# Improving a Nanobody Against a Deazaflavin-Dependent Oxidoreductase, One Design at a Time

The target is a deazaflavin-dependent oxidoreductase of the nitroreductase family, from Actinomycetes; the sequence shown may be one domain of it. The binder is a nanobody, a single antibody domain that recognizes its target mainly through three loops, CDR1 to CDR3. Every structure and every verdict on binding below is computed, and none has been measured.

Target sequence: MRGPIQNALRVFTRTMRPVALRSAGKEGSGTSVVRHVGRRSGRTYETPVIAARHDDQFLIALPYGERTDWLKNVLGKGSAAIVASGHTYEVDQPEVIPMAEATAYFRPREQRMHRQFHVETALRVRQQPEAHP

Starting nanobody: QVQLVESGGGLVQAGGSLRLSCAASGFISSEAVIAWYRQAPGKEREWVAAILDILGLTRYADSVKGRFTISRDNAKNTVYLQMNSLKPEDTAVYYCNVRDLADDDDDLEYWGQGTQVTVSA

This is the structural model for those sequences.
């Protein structure tokens, strides 16, 4: 009988690597986290990313290109959460753009990393207005 | 403060293999880009391979793709470069380099002193 155990193993293999979660998104970290919902499972996953913030936007480097499961989840749902510098932001309006349009918002050492790893595209998302109490 | 010590270099015949190690004396976070560079006599230092563990990302120079593999053992605070199918043109001093993406100083990076690799025909 194949059931919950086999499904749990498949879900686990799609989750963020534990080492990456230890520092990502915390205050002082140069790495953020995308919290996204699986297209088929409906479960929440967390993926570490290099992100820059500009006004109400986040620019997220796509070093693996446009075919990753996390990006498909964000594009399919049209929304996600970004955990950056100890804060969580609800975001929407995802759009893939050339890295050339995003590069100026990243720090120089992140720009060097993008060149070294041949990062050609970025995901742009917009921060949703915060709900008032 | 991070100090880096490369080891594993030596003399090997063409077609052989070597495994270079880069041991760090201080903490290297998963947010660090760790890279191998090499410099042959009379040439500029050139990038060979890089790893960024937090994104699970590796990248290789075209001249070494398929022959070299970079890896990281976080428990031992060590980065490796497995070099297979070595060629005489791989002869160089190999350097380990660390740049933590979280550092505020964009010029801050750490280098080892290098290990000599010599590949005889």

Residues are numbered sequentially along each chain, not by an antibody scheme.

The site on the target mixes two characters. One is greasy: P48, V49 and I50 on a strand, P63 and Y64 in a loop, M113 and F117 on a helix. The other is positively charged: R17, R107, R109 and R112. A small loop, S29 to T31, lies at one side.

In the starting model, the binder's CDR2 covers much of the greasy part, with L52, I54, L55 and L57 packing there. CDR3 follows the arginines, where D106 and E109 form salt bridges with the target's R109 and R112. In CDR1, E31 hydrogen-bonds to the S29–G30 loop and V33 packs on F117.

Each design below starts from the best design so far. Try to guess each outcome from the changes alone.

## 1. I28T + G56R

This design is predicted to boost binding, and it becomes the best design so far. Binder residue 28, in CDR1, has no steady target contact before or after. R56, in CDR2, keeps the backbone hydrogen bond to the target's Y64 that G56 made. The pose shifts, and D106 gains a salt bridge with R107 while L101 loses its packing on M113. The new pairing of opposite charges may help, but the contacts don't show which change matters.

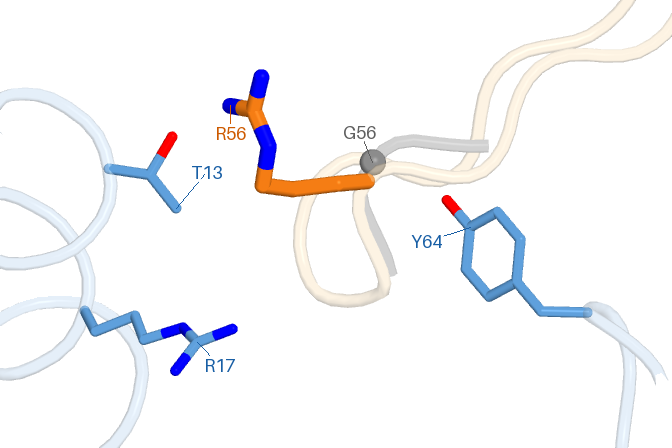
Close-up of G56R near target residues T13, R17 and Y64, with the old side chain gray, the new one orange and the target blue. Each close-up shows one of several predicted models, with close polar atoms joined by dashes; the text goes by what most predictions agree on, which may be fewer bonds.

## 2. S30M + R56L

Together these changes are predicted to diminish binding greatly, so the best design so far stays. S30, in CDR1, has no steady contact, and R56 has its backbone hydrogen bond to Y64. With M30 and L56 the model finds no reliable placement, so there are no new contacts to compare. L56 does remove a positive charge, but nothing here separates its effect from that of M30.

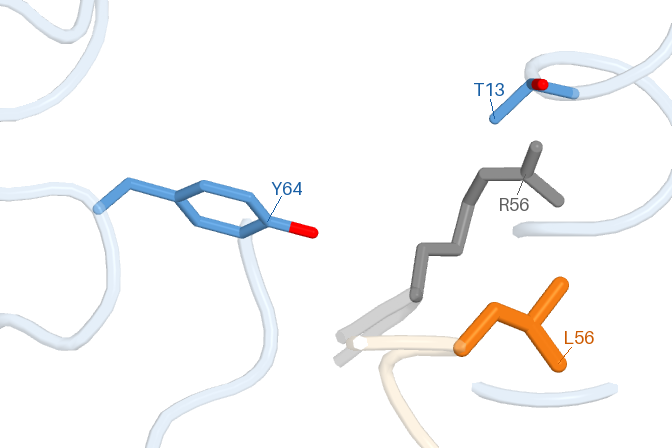
Close-up of R56L near target residues T13 and Y64, with the variant laid onto the earlier design's pose.

## 3. E31T + R99G + A102T + L108A

The prediction is a large loss of binding, and the changes are dropped. In the best design so far, E31 hydrogen-bonds to S29, T31 and the backbone of G30; T31 of the binder only grazes the target's T31. In CDR3, R99 packs on R112 and hydrogen-bonds to Q116, contacts that G99 loses. T102 gains packing on G30, and A108 keeps the backbone hydrogen bond to R109. Glycine has no side chain to replace what R99 did, which may be part of the cost.

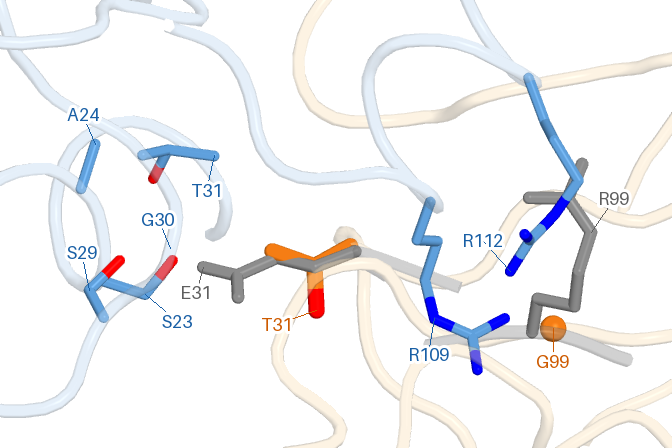
Close-up of E31T and R99G near target residues S23, A24, S29, G30, T31, R109 and R112.

## 4. A35P + L55F + L101D + L108F

This design, too, is predicted to diminish binding greatly and is not kept. A35 sits in CDR1 with only slight contact to Q116. L55 packs on the P48–I50 strand, L101 packs on I50 and R109, and L108 makes a backbone hydrogen bond to R109. The changed binder has no dependable modelled pose. One likely problem is L101D, which sets a charge where a greasy side chain met I50, though four changes came together.

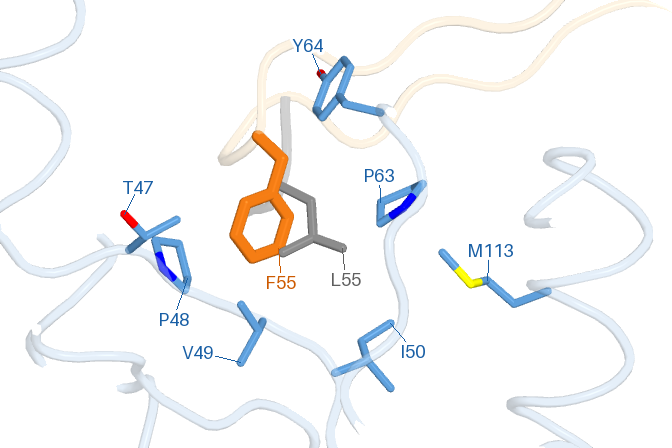
Close-up of L55F near target residues T47, P48, V49, I50, P63, Y64 and M113, with the variant laid onto the earlier design's pose.

## 5. I51W + I54S + L55V + L101Y

Binding is again predicted to diminish greatly, and the best design so far is unchanged. I51 lies in CDR2 with little contact to F117. Its neighbors do more: I54 packs on T31 and P48, and L55 on P48, V49 and I50. In CDR3, L101 packs on I50 and R109. No trustworthy pose emerges for the new version. S54 and V55 are both smaller than what they replace, so they probably cover the greasy strand less well, but the blame cannot be divided.

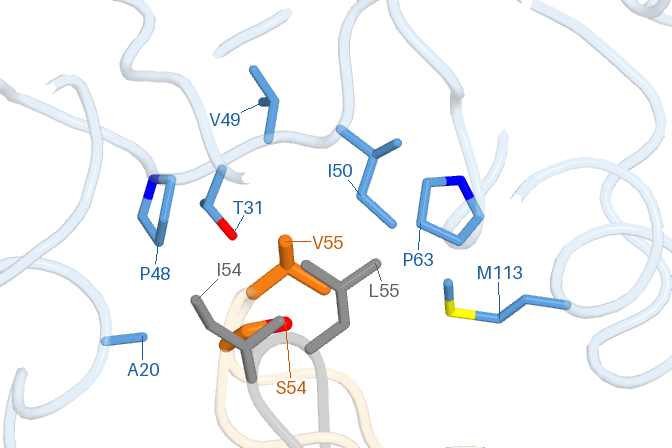
Close-up of L55V and I54S near target residues A20, T31, P48, V49, I50, P63 and M113.

## 6. A102V + D104S

This pair is predicted to diminish binding by a large margin, and neither change is carried forward. Both positions are in CDR3 and touch the target only lightly, A102 at G28 and G30, D104 at R107. The model cannot place the new binder with confidence. Losing the negative charge of D104 near the target's R107 may hurt, but such slight contacts don't really explain so large a drop.

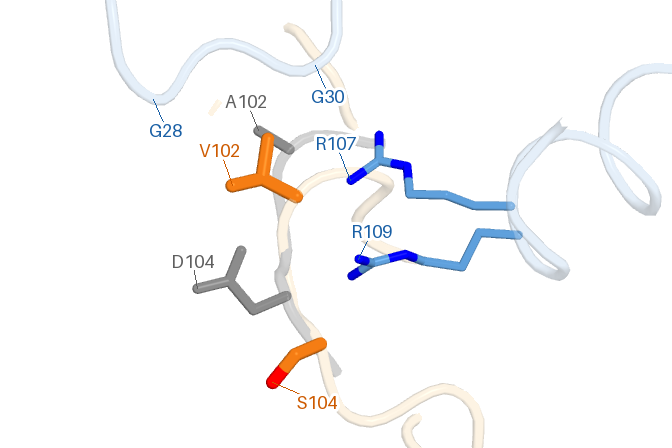
Close-up of A102V and D104S near target residues G28, G30, R107 and R109.

## 7. S30F

Made alone, this change is predicted to diminish binding greatly, and S30 stays. The serine has no steady contact with the target, so no interaction is obviously given up. With F30 the pose becomes uncertain. The large ring may lack room beside its present neighbors, but the contacts cannot confirm it.

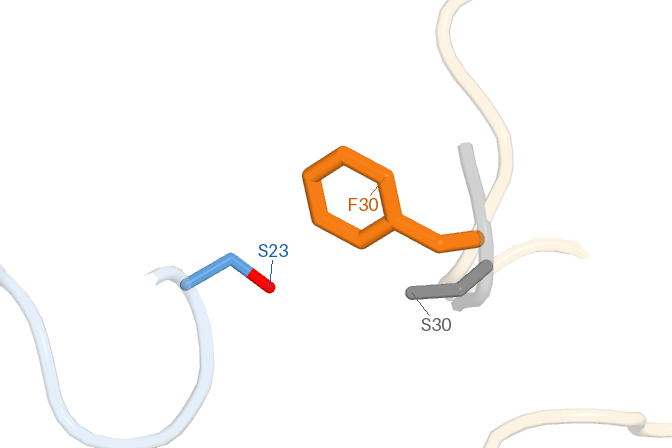
Close-up of S30F near target residue S23, with the variant laid onto the earlier design's pose.

## 8. V33F + I54S

A large loss of binding is predicted, and the best design so far stands. V33, in CDR1, packs on F117, while I54 packs on T31 and P48. Neither F33 nor S54 can be followed into a reliable pose. Serine is small and polar, so it is a poor substitute for isoleucine against P48; whether F33 also does harm is unclear.

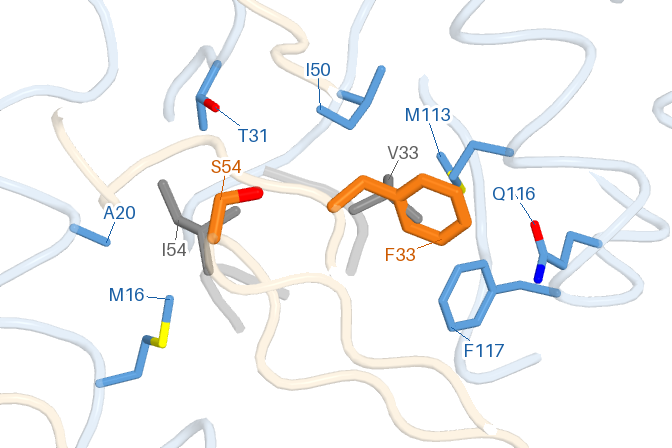
Close-up of V33F and I54S near target residues M16, A20, T31, I50, M113, Q116 and F117.

## 9. L57R

This single change is predicted to diminish binding, though not as severely as the previous ones, and L57 is retained. L57 packs on P63, Y64 and F117 and makes a backbone hydrogen bond to Y64. R57 keeps all of that, and its side chain adds hydrogen bonds to the backbone of P63 and F117. Yet the pose shifts, L55 loses its packing on P48, and D106 loses its salt bridge with R107. Placing a charge among greasy residues probably costs more than the added bonds return.

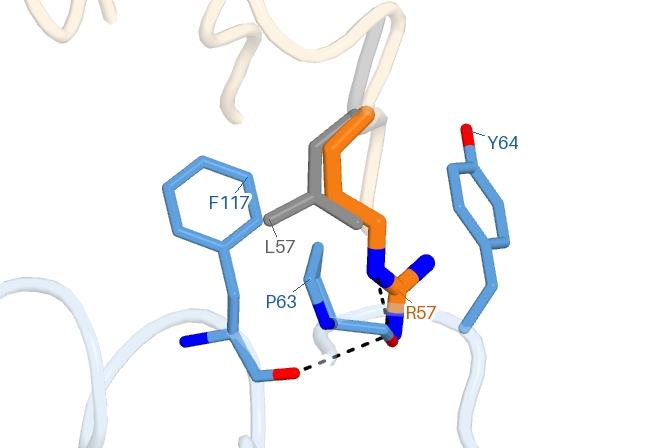
Close-up of L57R near target residues P63, Y64 and F117, with the old binder laid onto the new pose.

## 10. A50G + L55F + D106E + L108A

The prediction is that binding diminishes greatly, and all four changes are set aside. A50 packs on Q116 and F117, and L55 on the P48–I50 strand. D106 forms a salt bridge with R107, and L108 makes a backbone hydrogen bond to R109. The altered binder settles into no convincing pose. Phenylalanine is bulkier than leucine and may fit poorly at position 55, but the other three changes could be responsible.

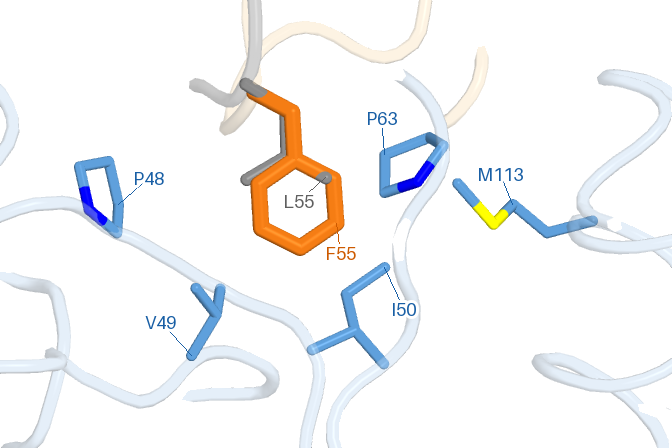
Close-up of L55F near target residues P48, V49, I50, P63 and M113, with the variant laid onto the earlier design's pose.

## 11. I54L

This change is predicted to diminish binding plainly, so I54 remains. L54 still packs on T31 and P48 and adds A20. Elsewhere the pose shifts: E31 loses its hydrogen bond to the backbone of G30, and R99 loses its bond to Q116. Leucine is as greasy as isoleucine but shaped differently, so the fit may be what suffers.

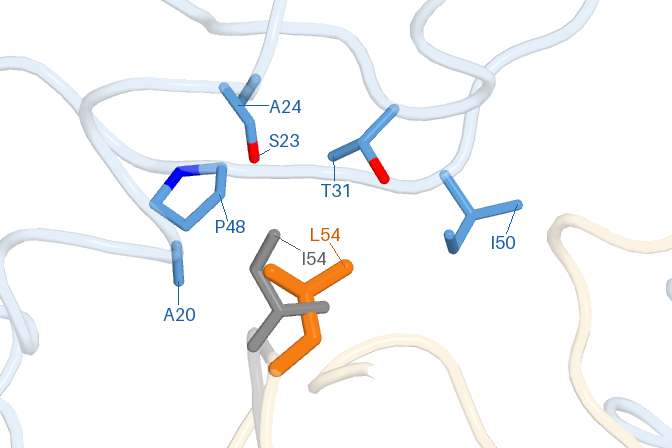
Close-up of I54L near target residues A20, S23, A24, T31, P48 and I50.

## 12. E31A

Here binding is predicted to improve, and A31 joins the best design so far. E31 hydrogen-bonds to S29, T31 and the backbone of G30; A31 only brushes S29 and T31. The pose shifts and L101 regains packing on M113. A count of contacts would not foresee this result. A plausible reason is that glutamate pays to shed water from its charge when it binds, and alanine does not.

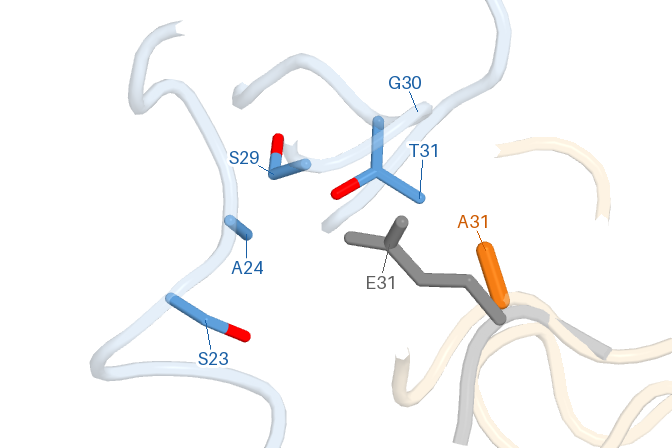
Close-up of E31A near target residues S23, A24, S29, G30 and T31.

## 13. L101Q + D103Y

Binding is predicted to diminish greatly, and both original residues are kept. L101 packs on I50, R109 and M113, while D103 forms a salt bridge with R109 and a backbone hydrogen bond to R107. The modelled pose is lost. Glutamine is polar and likely suits I50 and M113 less well than leucine, though the share due to Y103 is unknown.

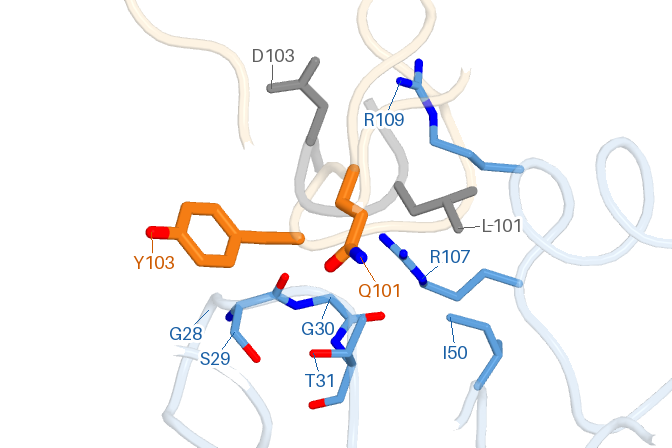
Close-up of L101Q and D103Y near target residues G28, S29, G30, T31, I50, R107 and R109, with the variant laid onto the earlier design's pose.

## 14. S30F

The change from design 7 returns, now beside A31 instead of E31. It is predicted to leave binding about the same, so the best design so far is not replaced. F30 packs on A20, where S30 merely grazed S23, and I54 gains a backbone hydrogen bond to R17. Residue 31 is the only difference between the two backgrounds, so the smaller, uncharged alanine probably makes the ring easier to accept.

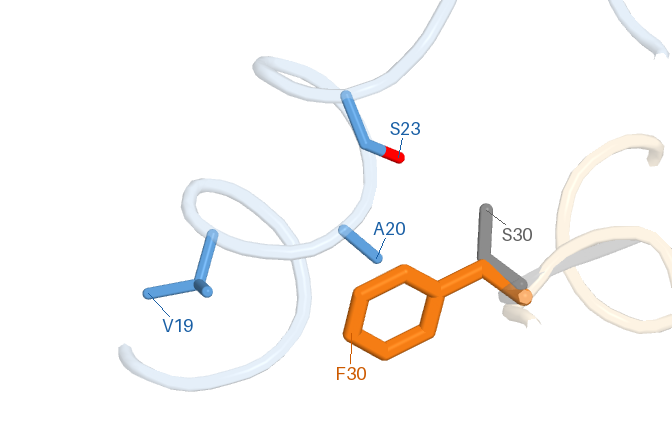
Close-up of S30F near target residues V19, A20 and S23.

## 15. R59L

This change is predicted to diminish binding greatly, and R59 stays. At the end of CDR2, R59 packs on F117 and H118 and hydrogen-bonds to H118. With L59 the pose is no longer dependable. Leucine can pack, but its side chain cannot hydrogen-bond, which probably accounts for some of the loss.

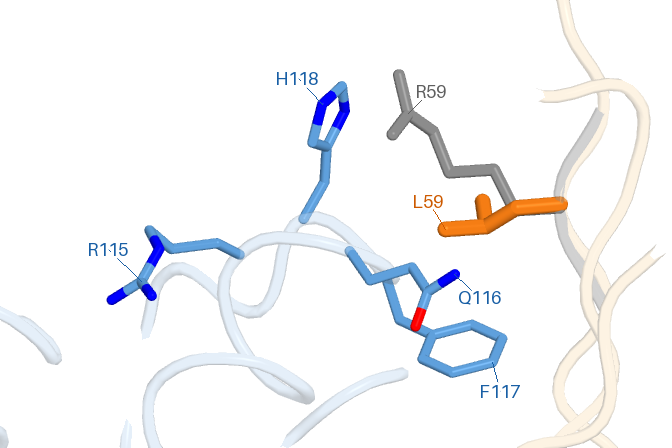
Close-up of R59L near target residues R115, Q116, F117 and H118, with the variant laid onto the earlier design's pose.

## 16. S30F + A32D + R99F + D103S

Together these changes are predicted to boost binding, and all four enter the best design so far. F30 packs on V19 and A20, and D32 has no steady contact. R99 sat close to the like-charged R112; F99 packs on R109, R112 and M113 instead. S103 gives up a salt bridge with R109 but keeps backbone hydrogen bonding, now to R107 and R109. Since S30F alone changed little on this background, the gain probably needs the other changes. Relief of the charge clash at 99 is a reasonable candidate, not a proven one.

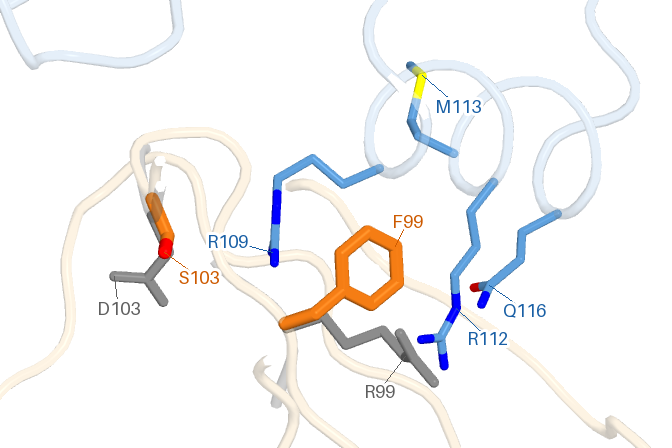
Close-up of R99F and D103S near target residues R109, R112, M113 and Q116.

## 17. R56W + D106E

This pair is predicted to diminish binding greatly, and neither change is kept. Here the pose remains readable. W56 packs on T15 and M16 instead of R17 and keeps the backbone hydrogen bond to Y64. E106 keeps the salt bridge with R109. Against that, I54 loses its backbone hydrogen bond to R17, and F99 its packing on M113. These losses seem too small to explain the size of the drop.

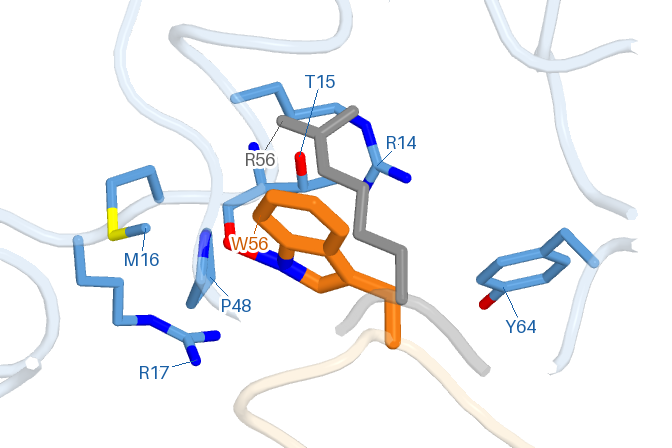
Close-up of R56W near target residues R14, T15, M16, R17, P48 and Y64.

## 18. L57F

The prediction is a large loss of binding, and L57 stays. It packs on P63, Y64 and F117, all greasy or aromatic, yet F57 leaves the model without a firm pose. Phenylalanine suits such neighbors chemically, so its greater bulk is the likelier problem.

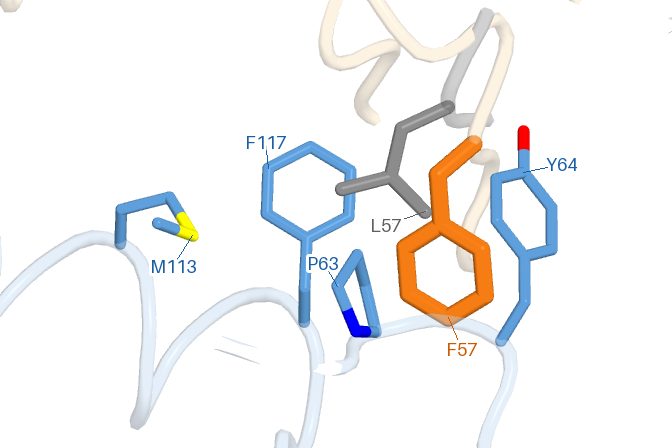
Close-up of L57F near target residues P63, Y64, M113 and F117.

## The final design

The overall best is design 16, which differs from the start by I28T, S30F, E31A, A32D, G56R, R99F and D103S. It is predicted to bind far better than the starting nanobody.

Final nanobody: QVQLVESGGGLVQAGGSLRLSCAASGFTSFADVIAWYRQAPGKEREWVAAILDILRLTRYADSVKGRFTISRDNAKNTVYLQMNSLKPEDTAVYYCNVFDLASDDDDLEYWGQGTQVTVSA

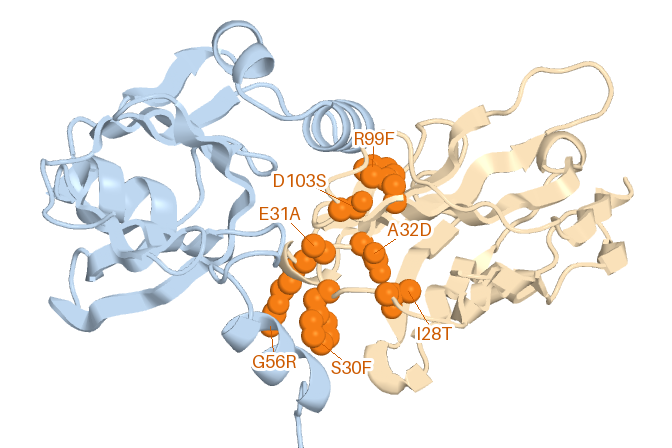
The whole final complex, with the target pale blue, the binder pale orange, and the side chains that differ from the start shown as orange spheres.

## What this target wants from a binder

The predictions favor a greasy CDR2 of quite exact shape. Position 57 wants leucine: both arginine and phenylalanine, each tried alone, are predicted to be worse. Position 54 wants isoleucine, since even leucine costs something. Leucine at 55 and at 101 in CDR3 also looks worth keeping against P48, I50 and M113, although every replacement there came with other changes. R59 should stay, as its loss alone is predicted to be costly.

Around the target's arginines, the predictions favor acidic residues such as D106 and E109, which form salt bridges, and backbone hydrogen bonds from CDR3. A positive charge at 99 faces R112, and an aromatic side chain there is part of the best design, though its own share is untested. Not every acid is needed: D103 gives way to serine in that same design.

In CDR1, a small uncharged residue at 31 is favored over glutamate despite fewer hydrogen bonds, and phenylalanine at 30 is tolerated only once that change is made. The broader caution is to avoid charge or extra bulk in the greasy pocket around L57, and not to judge a change by its number of contacts alone.